# Mutating a minibinder against a Psychrobacter RsiV family protein

The target was an RsiV family protein from Psychrobacter.

Target sequence: MLQSGKKPQVKALIYNAYKDWVKTVDKDVKNYEKNWPFTLSDNVTLTDKGIDIRYQHYAIAPYVYGMPVLSIPYDKLVGIIQPRFIPK

Starting binder sequence: GDLTITVNQPIDDEDALLTLLILIADVAAIILASGGGKKSSAEIRELFEAALSLFREYIEKKKKKKHHH

Structure prediction before any mutation:
């Protein structure tokens, strides 16, 4: 299986988590994104339920929102990589 | 939760970061195939640490190739 086809899907999953996080702090996601564009962070933490991606100050939000954390459950991550192997 | 592993490897290449996340997904698939919670936190930690060790080797080899050019 070609790995290149899965990388854009994983990035899109993280982007969706970013949009969901933005919805908790702003009602206009598209306008927010103009000022604070989505980017990937290498601050990855593995938990028993999923991965947590933590951002430094100013990466995707102004300082007052702290250090945002995007949480992606393993079942969503696995569903993109192995679609026929999706947990019930 | 019971499990927390912080990836302390700096990753300045988007392609490498996405490679890491795919590797994590492969390990997660093994864990989920085991019936989700049949494995102890120590067993899950060992699986992820092995995957991270492979990823760190990948990054080191990539850096050596850049220095040989």
């Amino acid at each position: 299986m070609l790995q290149s086809g899965k990388k854009p899907q994983v990035k899109a999953l993280i982007y969706n988590a970013y949009k969901d996080w933005v919805k908790t702090v702003d009602k206009d996601v598209k306008n927010y994104e103009k000022n604070w564009p989505f980017t990937l962070s290498d601050n990855v933490t593995l938990t028993d339920k999923g991965i947590d991606i933590r951002y430094q100050h100013y990466a995707i939000a102004p300082y007052v929102y702290g250090m945002p954390v995007l949480s992606i459950p393993y079942d969503k991550l696995v569903g993109i990589i192995q679609p026929r192997f999706i947990p019930k | 939760g019971d499990l927390t592993i912080t990836v302390n490897q700096p990753i300045d290449d988007e392609d490498a970061l996405l490679t890491l996340l795919i590797l994590i997904a492969d390990v997660a698939a093994i864990i989920l195939a085991s019936g989700g919670g049949k494995k102890s936190s120590a067993e899950i930690r060992e699986l992820f640490e092995a995957a991270l060790s492979l990823f760190r080797e990948y990054i080191e080899k990539k850096k050596k190739k850049k220095h040989h050019h």

All structures and effects on binding were computed rather than measured.

## Candidate 1: S41N

By the model's reckoning, S41N bound about as well as the starting design, which remained the baseline. Position 41, in the binder's second helix, made no lasting contact with the target as either serine or asparagine, which probably explained the indifference.

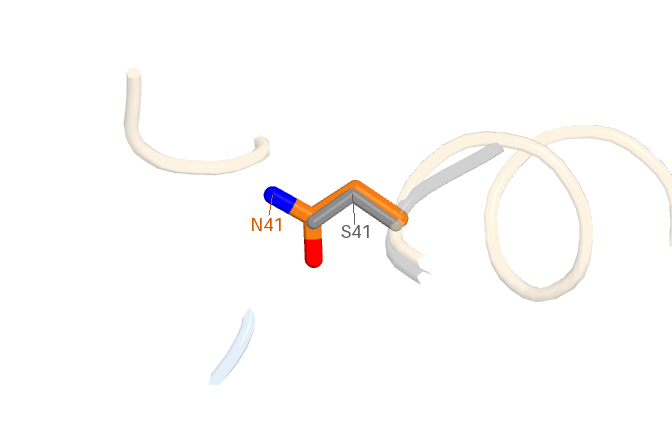
Close-up of S41N, with the old side chain gray and the new one orange; target residues, blue in other close-ups, were too distant to draw. Each close-up shows one of several predicted models, with close polar atoms joined by dashes; the discussion ignores those that don't recur across predictions.

## Candidate 2: I5N

Relative to the baseline, I5N sharply lowered predicted affinity and was discarded. In the binder's strand, I5 had rested against target L46 and shared a backbone hydrogen bond with it. Asparagine traded both for a hydrogen bond to target T45, and binder V7 lost its backbone bond and packing with target V44. Replacing a hydrophobic, strand-favoring residue with a polar one apparently loosened the pairing of the two strands.

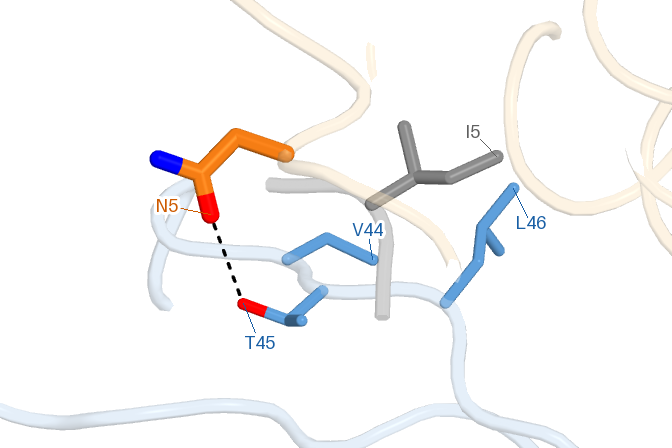
I5N with target V44, T45 and L46.

## Candidate 3: L3H

Versus the baseline, L3H was predicted to be the weaker binder and was dropped. The binder's loop residue L3 had lain against target T47 and D48, whereas histidine only grazed target L46 and D48. Binder T4 gained contacts with target T45 and T47, but these seemingly could not replace the leucine's fit.

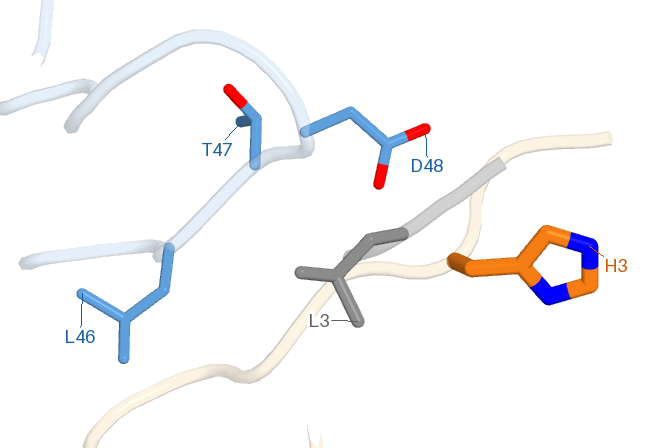
L3H with target L46, T47 and D48.

## Candidate 4: L17K

The model rated L17K a weaker binder than the baseline, which stood. In the binder's first helix, L17 had touched target L40 and D42. Lysine kept both, reached target S41 and hydrogen-bonded to the backbone of target L40, while binder V7 lost its packing against target V44. The cost of partly burying a charge may have outweighed the added contacts.

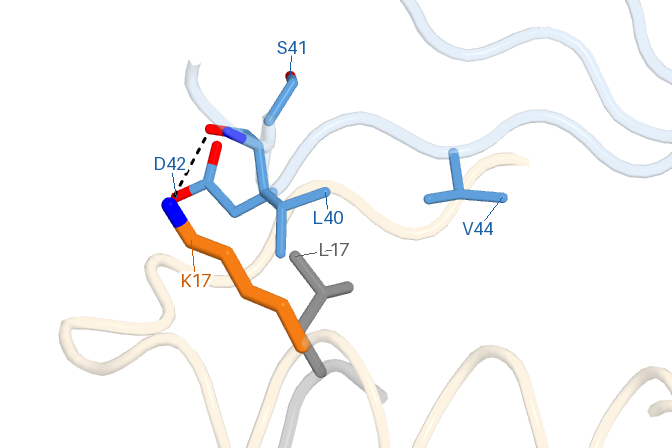
L17K with target L40, S41, D42 and V44.

## Candidate 5: L17Y

L17Y raised predicted affinity and became the new baseline. Where leucine had met target L40 and D42, tyrosine spanned target L40, S41 and V44 and hydrogen-bonded to the backbone of that serine. Its ring offered a broad packing surface with an uncharged polar tip, a plausible match for this mix of nonpolar side chains and available backbone.

Nearby bonds shifted too. Binder T6 gained a hydrogen bond to target T45, and binder Q9 paired with the backbone of target D42 as binder I11 lost its bond to that residue.

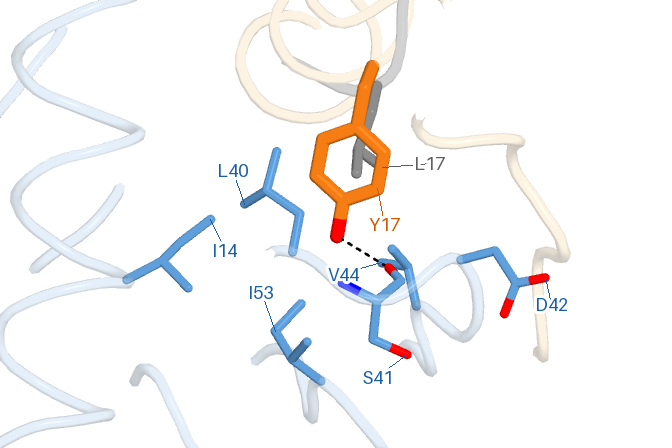
L17Y with target I14, L40, S41, D42, V44 and I53.

## Candidate 6: L3F+Y17L+L21I

Against the new baseline, L3F+Y17L+L21I was predicted to bind more weakly and was not kept. Binder F3 retained the contacts with target T47 and D48, and binder I21 kept target V10 while exchanging V44 for I51. Leucine at binder position 17 gave up the bond to target S41, and the pairing of binder Q9 with target D42 vanished. Losing tyrosine was a likely cause, though this candidate could not separate the three mutations.

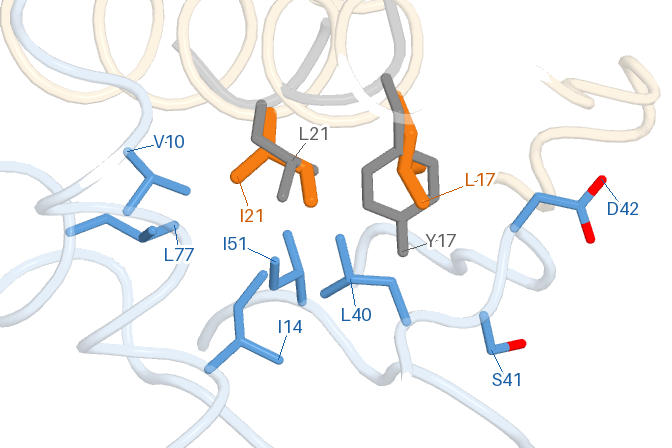
Y17L+L21I with target residues including V10, L40, S41, D42 and I51.

## Candidate 7: A25E

By the model's estimate, A25E bound less well than the baseline and was rejected. In the binder's first helix, A25 had sat against target L77 and I81. Glutamate kept these, reached target V78 and formed a salt bridge with target K6. The bridge perhaps failed to repay the cost of stripping water from a carboxylate beside this hydrophobic patch.

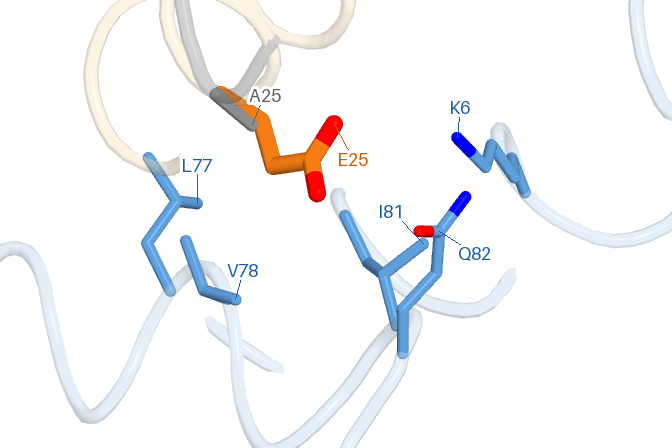
A25E with target K6, L77, V78, I81 and Q82.

## Candidate 8: I5E

I5E lowered computed affinity, so the baseline was unchanged. Glutamate preserved the backbone hydrogen bond with target L46 but lost isoleucine's packing against it. As with asparagine, a polar side chain appeared to suit this strand position poorly, even with the backbone pairing intact.

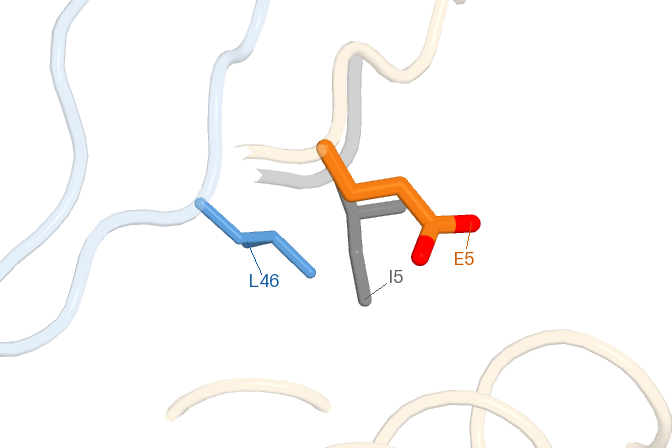
I5E with target L46.

## Candidate 9: G1H

Versus the baseline, G1H was predicted to be an equally good binder and was not adopted. The binder's terminal glycine had only brushed target D48, and histidine found no stable partner, so little seemed to be at stake.

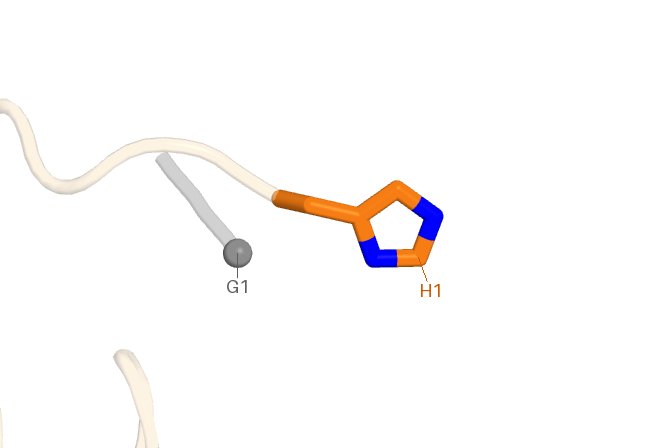
G1H, with no target residue near enough to draw.

## Candidate 10: D2P+L21I+D26E

The model judged D2P+L21I+D26E a stronger binder, and it became the baseline. Binder P2, like the aspartate before it, scarcely met target D48, although the mutation removed a negative charge near that acidic residue. Binder I21 kept target V10 and V44 and added I51. Binder D26 had only skimmed target I81, whereas the longer E26 lay against target L2 and I81 and hydrogen-bonded to the backbone of target Q3. Less repulsion, fuller hydrophobic packing and longer reach were all plausible contributors, but none was tested alone.

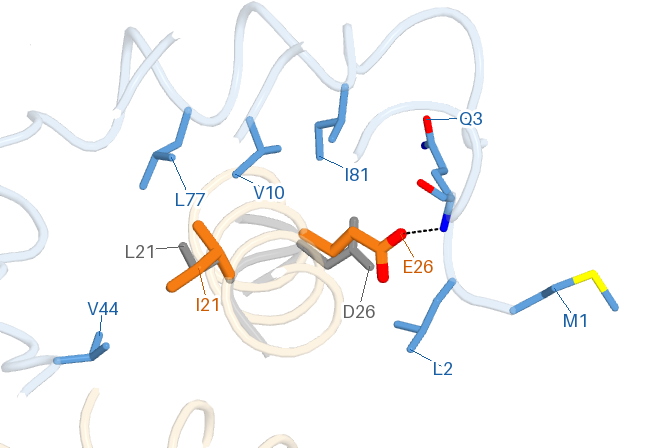
L21I+D26E with target residues including L2, Q3, V10, V44 and I81.

## Candidate 11: Y17L

Compared with this baseline, Y17L greatly lowered predicted affinity, and tyrosine was retained. Leucine returned to target L40 and D42, losing the contact with target V44 and the bond to target S41. The hydrogen bonds from binder T6 to target T45 and from binder Q9 to target D42 also disappeared. This single reversion suggested that tyrosine supported a network extending beyond its own side chain.

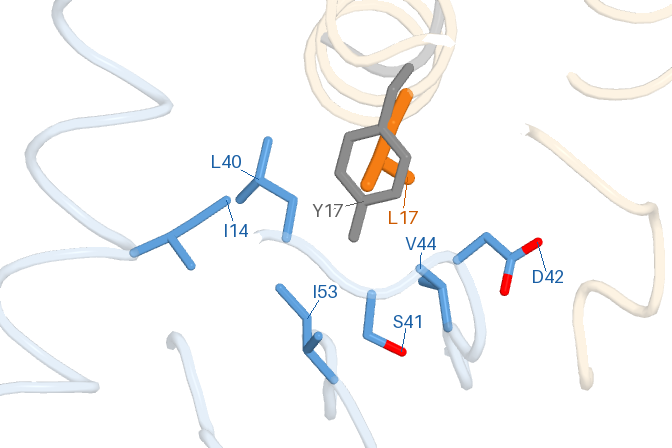
Y17L with target I14, L40, S41, D42, V44 and I53.

## Candidate 12: A25K

A25K was predicted to bind about as well as the baseline and was not carried forward. Lysine kept alanine's contact with target L77 and exchanged target I81 for V78. Binder E26 gained a salt bridge with target K6 but lost its packing against target L2 and I81. Lysine may have been tolerated better than glutamate because its longer hydrocarbon stem could cover the patch while leaving the charge in water.

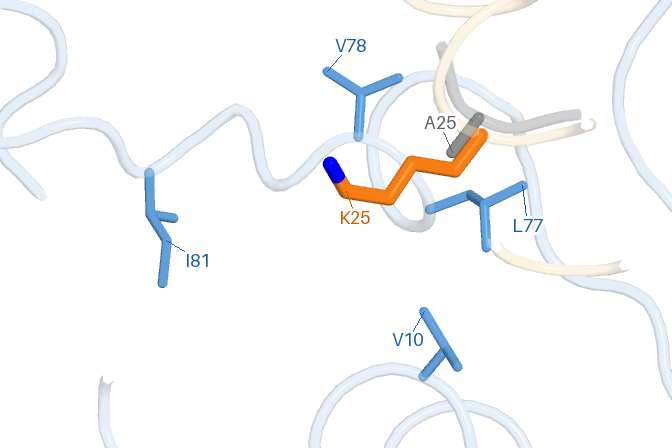
A25K with target V10, L77, V78 and I81.

## Candidate 13: I44K

By the model's reckoning, I44K was a stronger binder than the baseline and replaced it. In the binder's second helix, I44 had made no persistent contact with the target. Lysine formed a salt bridge with target D48 and a hydrogen bond to its backbone. Binder S41 also gained a bond to target D48, and binder L32 reached target F85. The gain probably came from giving an acidic loop residue a complementary charge without sacrificing an existing contact.

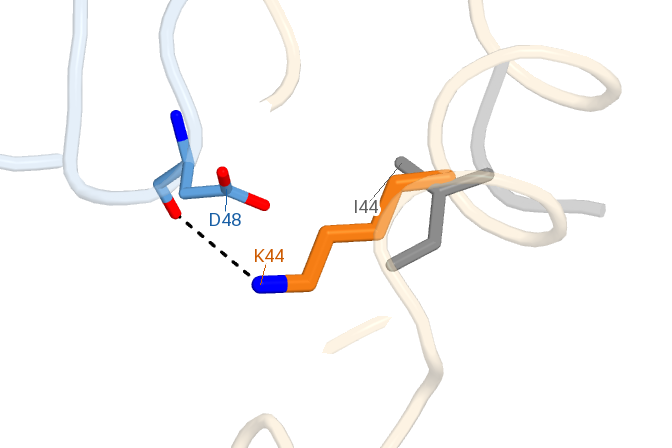
I44K with target D48.

## Candidate 14: I5T+Y17W+F48M

I5T+Y17W+F48M took predicted affinity far below the baseline and was discarded. Locally, little looked amiss. Binder T5 kept the backbone bond to target L46 and packed against it, and binder M48 preserved contacts with target L46 and Y74. Binder W17 retained tyrosine's partners and added target I14 and I53.

Elsewhere, binder L3 lost target T47, binder Q9 lost its bond to target D42, and binder I11 lost target L40. The larger ring may have displaced the neighboring loop, but the decline could not be assigned to one mutation.

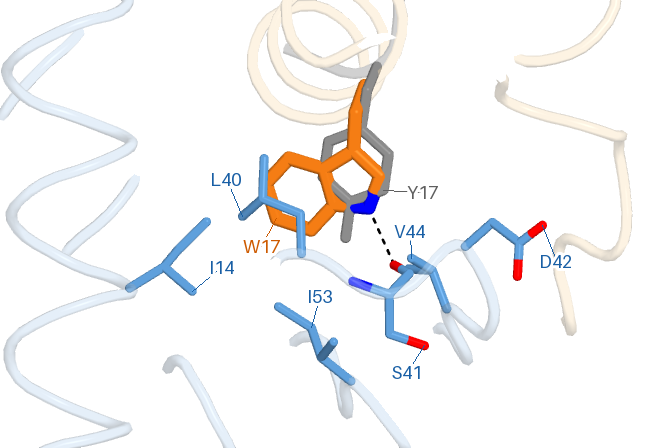
Y17W with target I14, L40, S41, D42, V44 and I53.

## Candidate 15: I24F

Versus the baseline, I24F was modelled as the weaker binder and was dropped. Phenylalanine kept isoleucine's contact with target L46 and added target I51, but binder K44 lost its hydrogen bond to the backbone of target D48. The ring was possibly too bulky to fit without disturbing its surroundings.

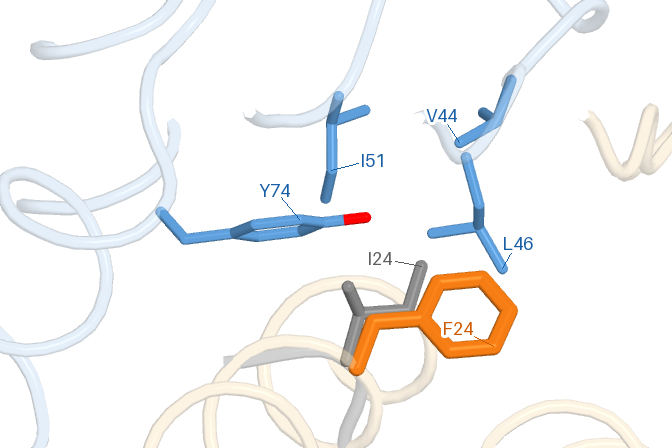
I24F with target V44, L46, I51 and Y74.

## Candidate 16: A29W

The model rated A29W about as good a binder as the baseline, so alanine stayed. Binder A29 had touched only target V78, while tryptophan also reached target Q82 and F85. The contacts did not explain why the extra surface brought no benefit.

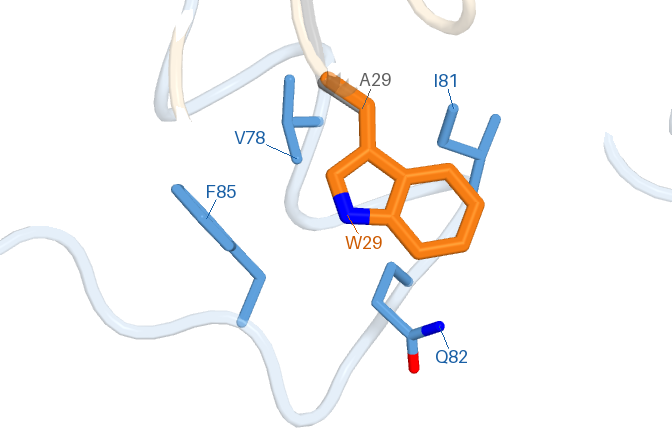
A29W with target V78, I81, Q82 and F85.

## The final design

The best design was candidate 13, carrying D2P+L17Y+L21I+D26E+I44K. It was predicted to bind far better than the starting design, and its interface was modelled with confidence.

Final binder sequence: GPLTITVNQPIDDEDAYLTLIILIAEVAAIILASGGGKKSSAEKRELFEAALSLFREYIEKKKKKKHHH

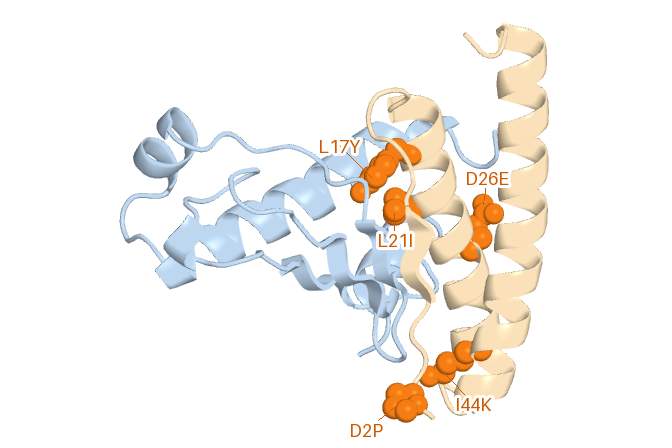
The final complex, with the target pale blue, the binder pale orange and the mutated side chains as orange spheres.

## What this target wants from a binder

The predictions favored tyrosine at binder position 17, packing against target L40 and V44 and bonding to the backbone of target S41, and lysine at binder position 44, paired with target D48. They also favored a binder strand aligned with target V44 to L46, with hydrophobic isoleucine at position 5 and leucine at position 3 in the preceding loop.

Along the binder's first helix, the preferred design placed isoleucines at 21, 22 and 24 against target V10, V44, L46 and I51, and alanines at 25, 28 and 29 against target Y74, L77, V78 and I81. Binder E14 and D15 formed salt bridges with target K11 and K7, though neither was varied. Binder P2, I21 and E26 were supported only as a group.

The predictions disfavored histidine at binder position 3, asparagine or glutamate at 5, leucine or lysine at 17, phenylalanine at 24 and glutamate at 25. Larger side chains often touched more of the target without improving predicted binding.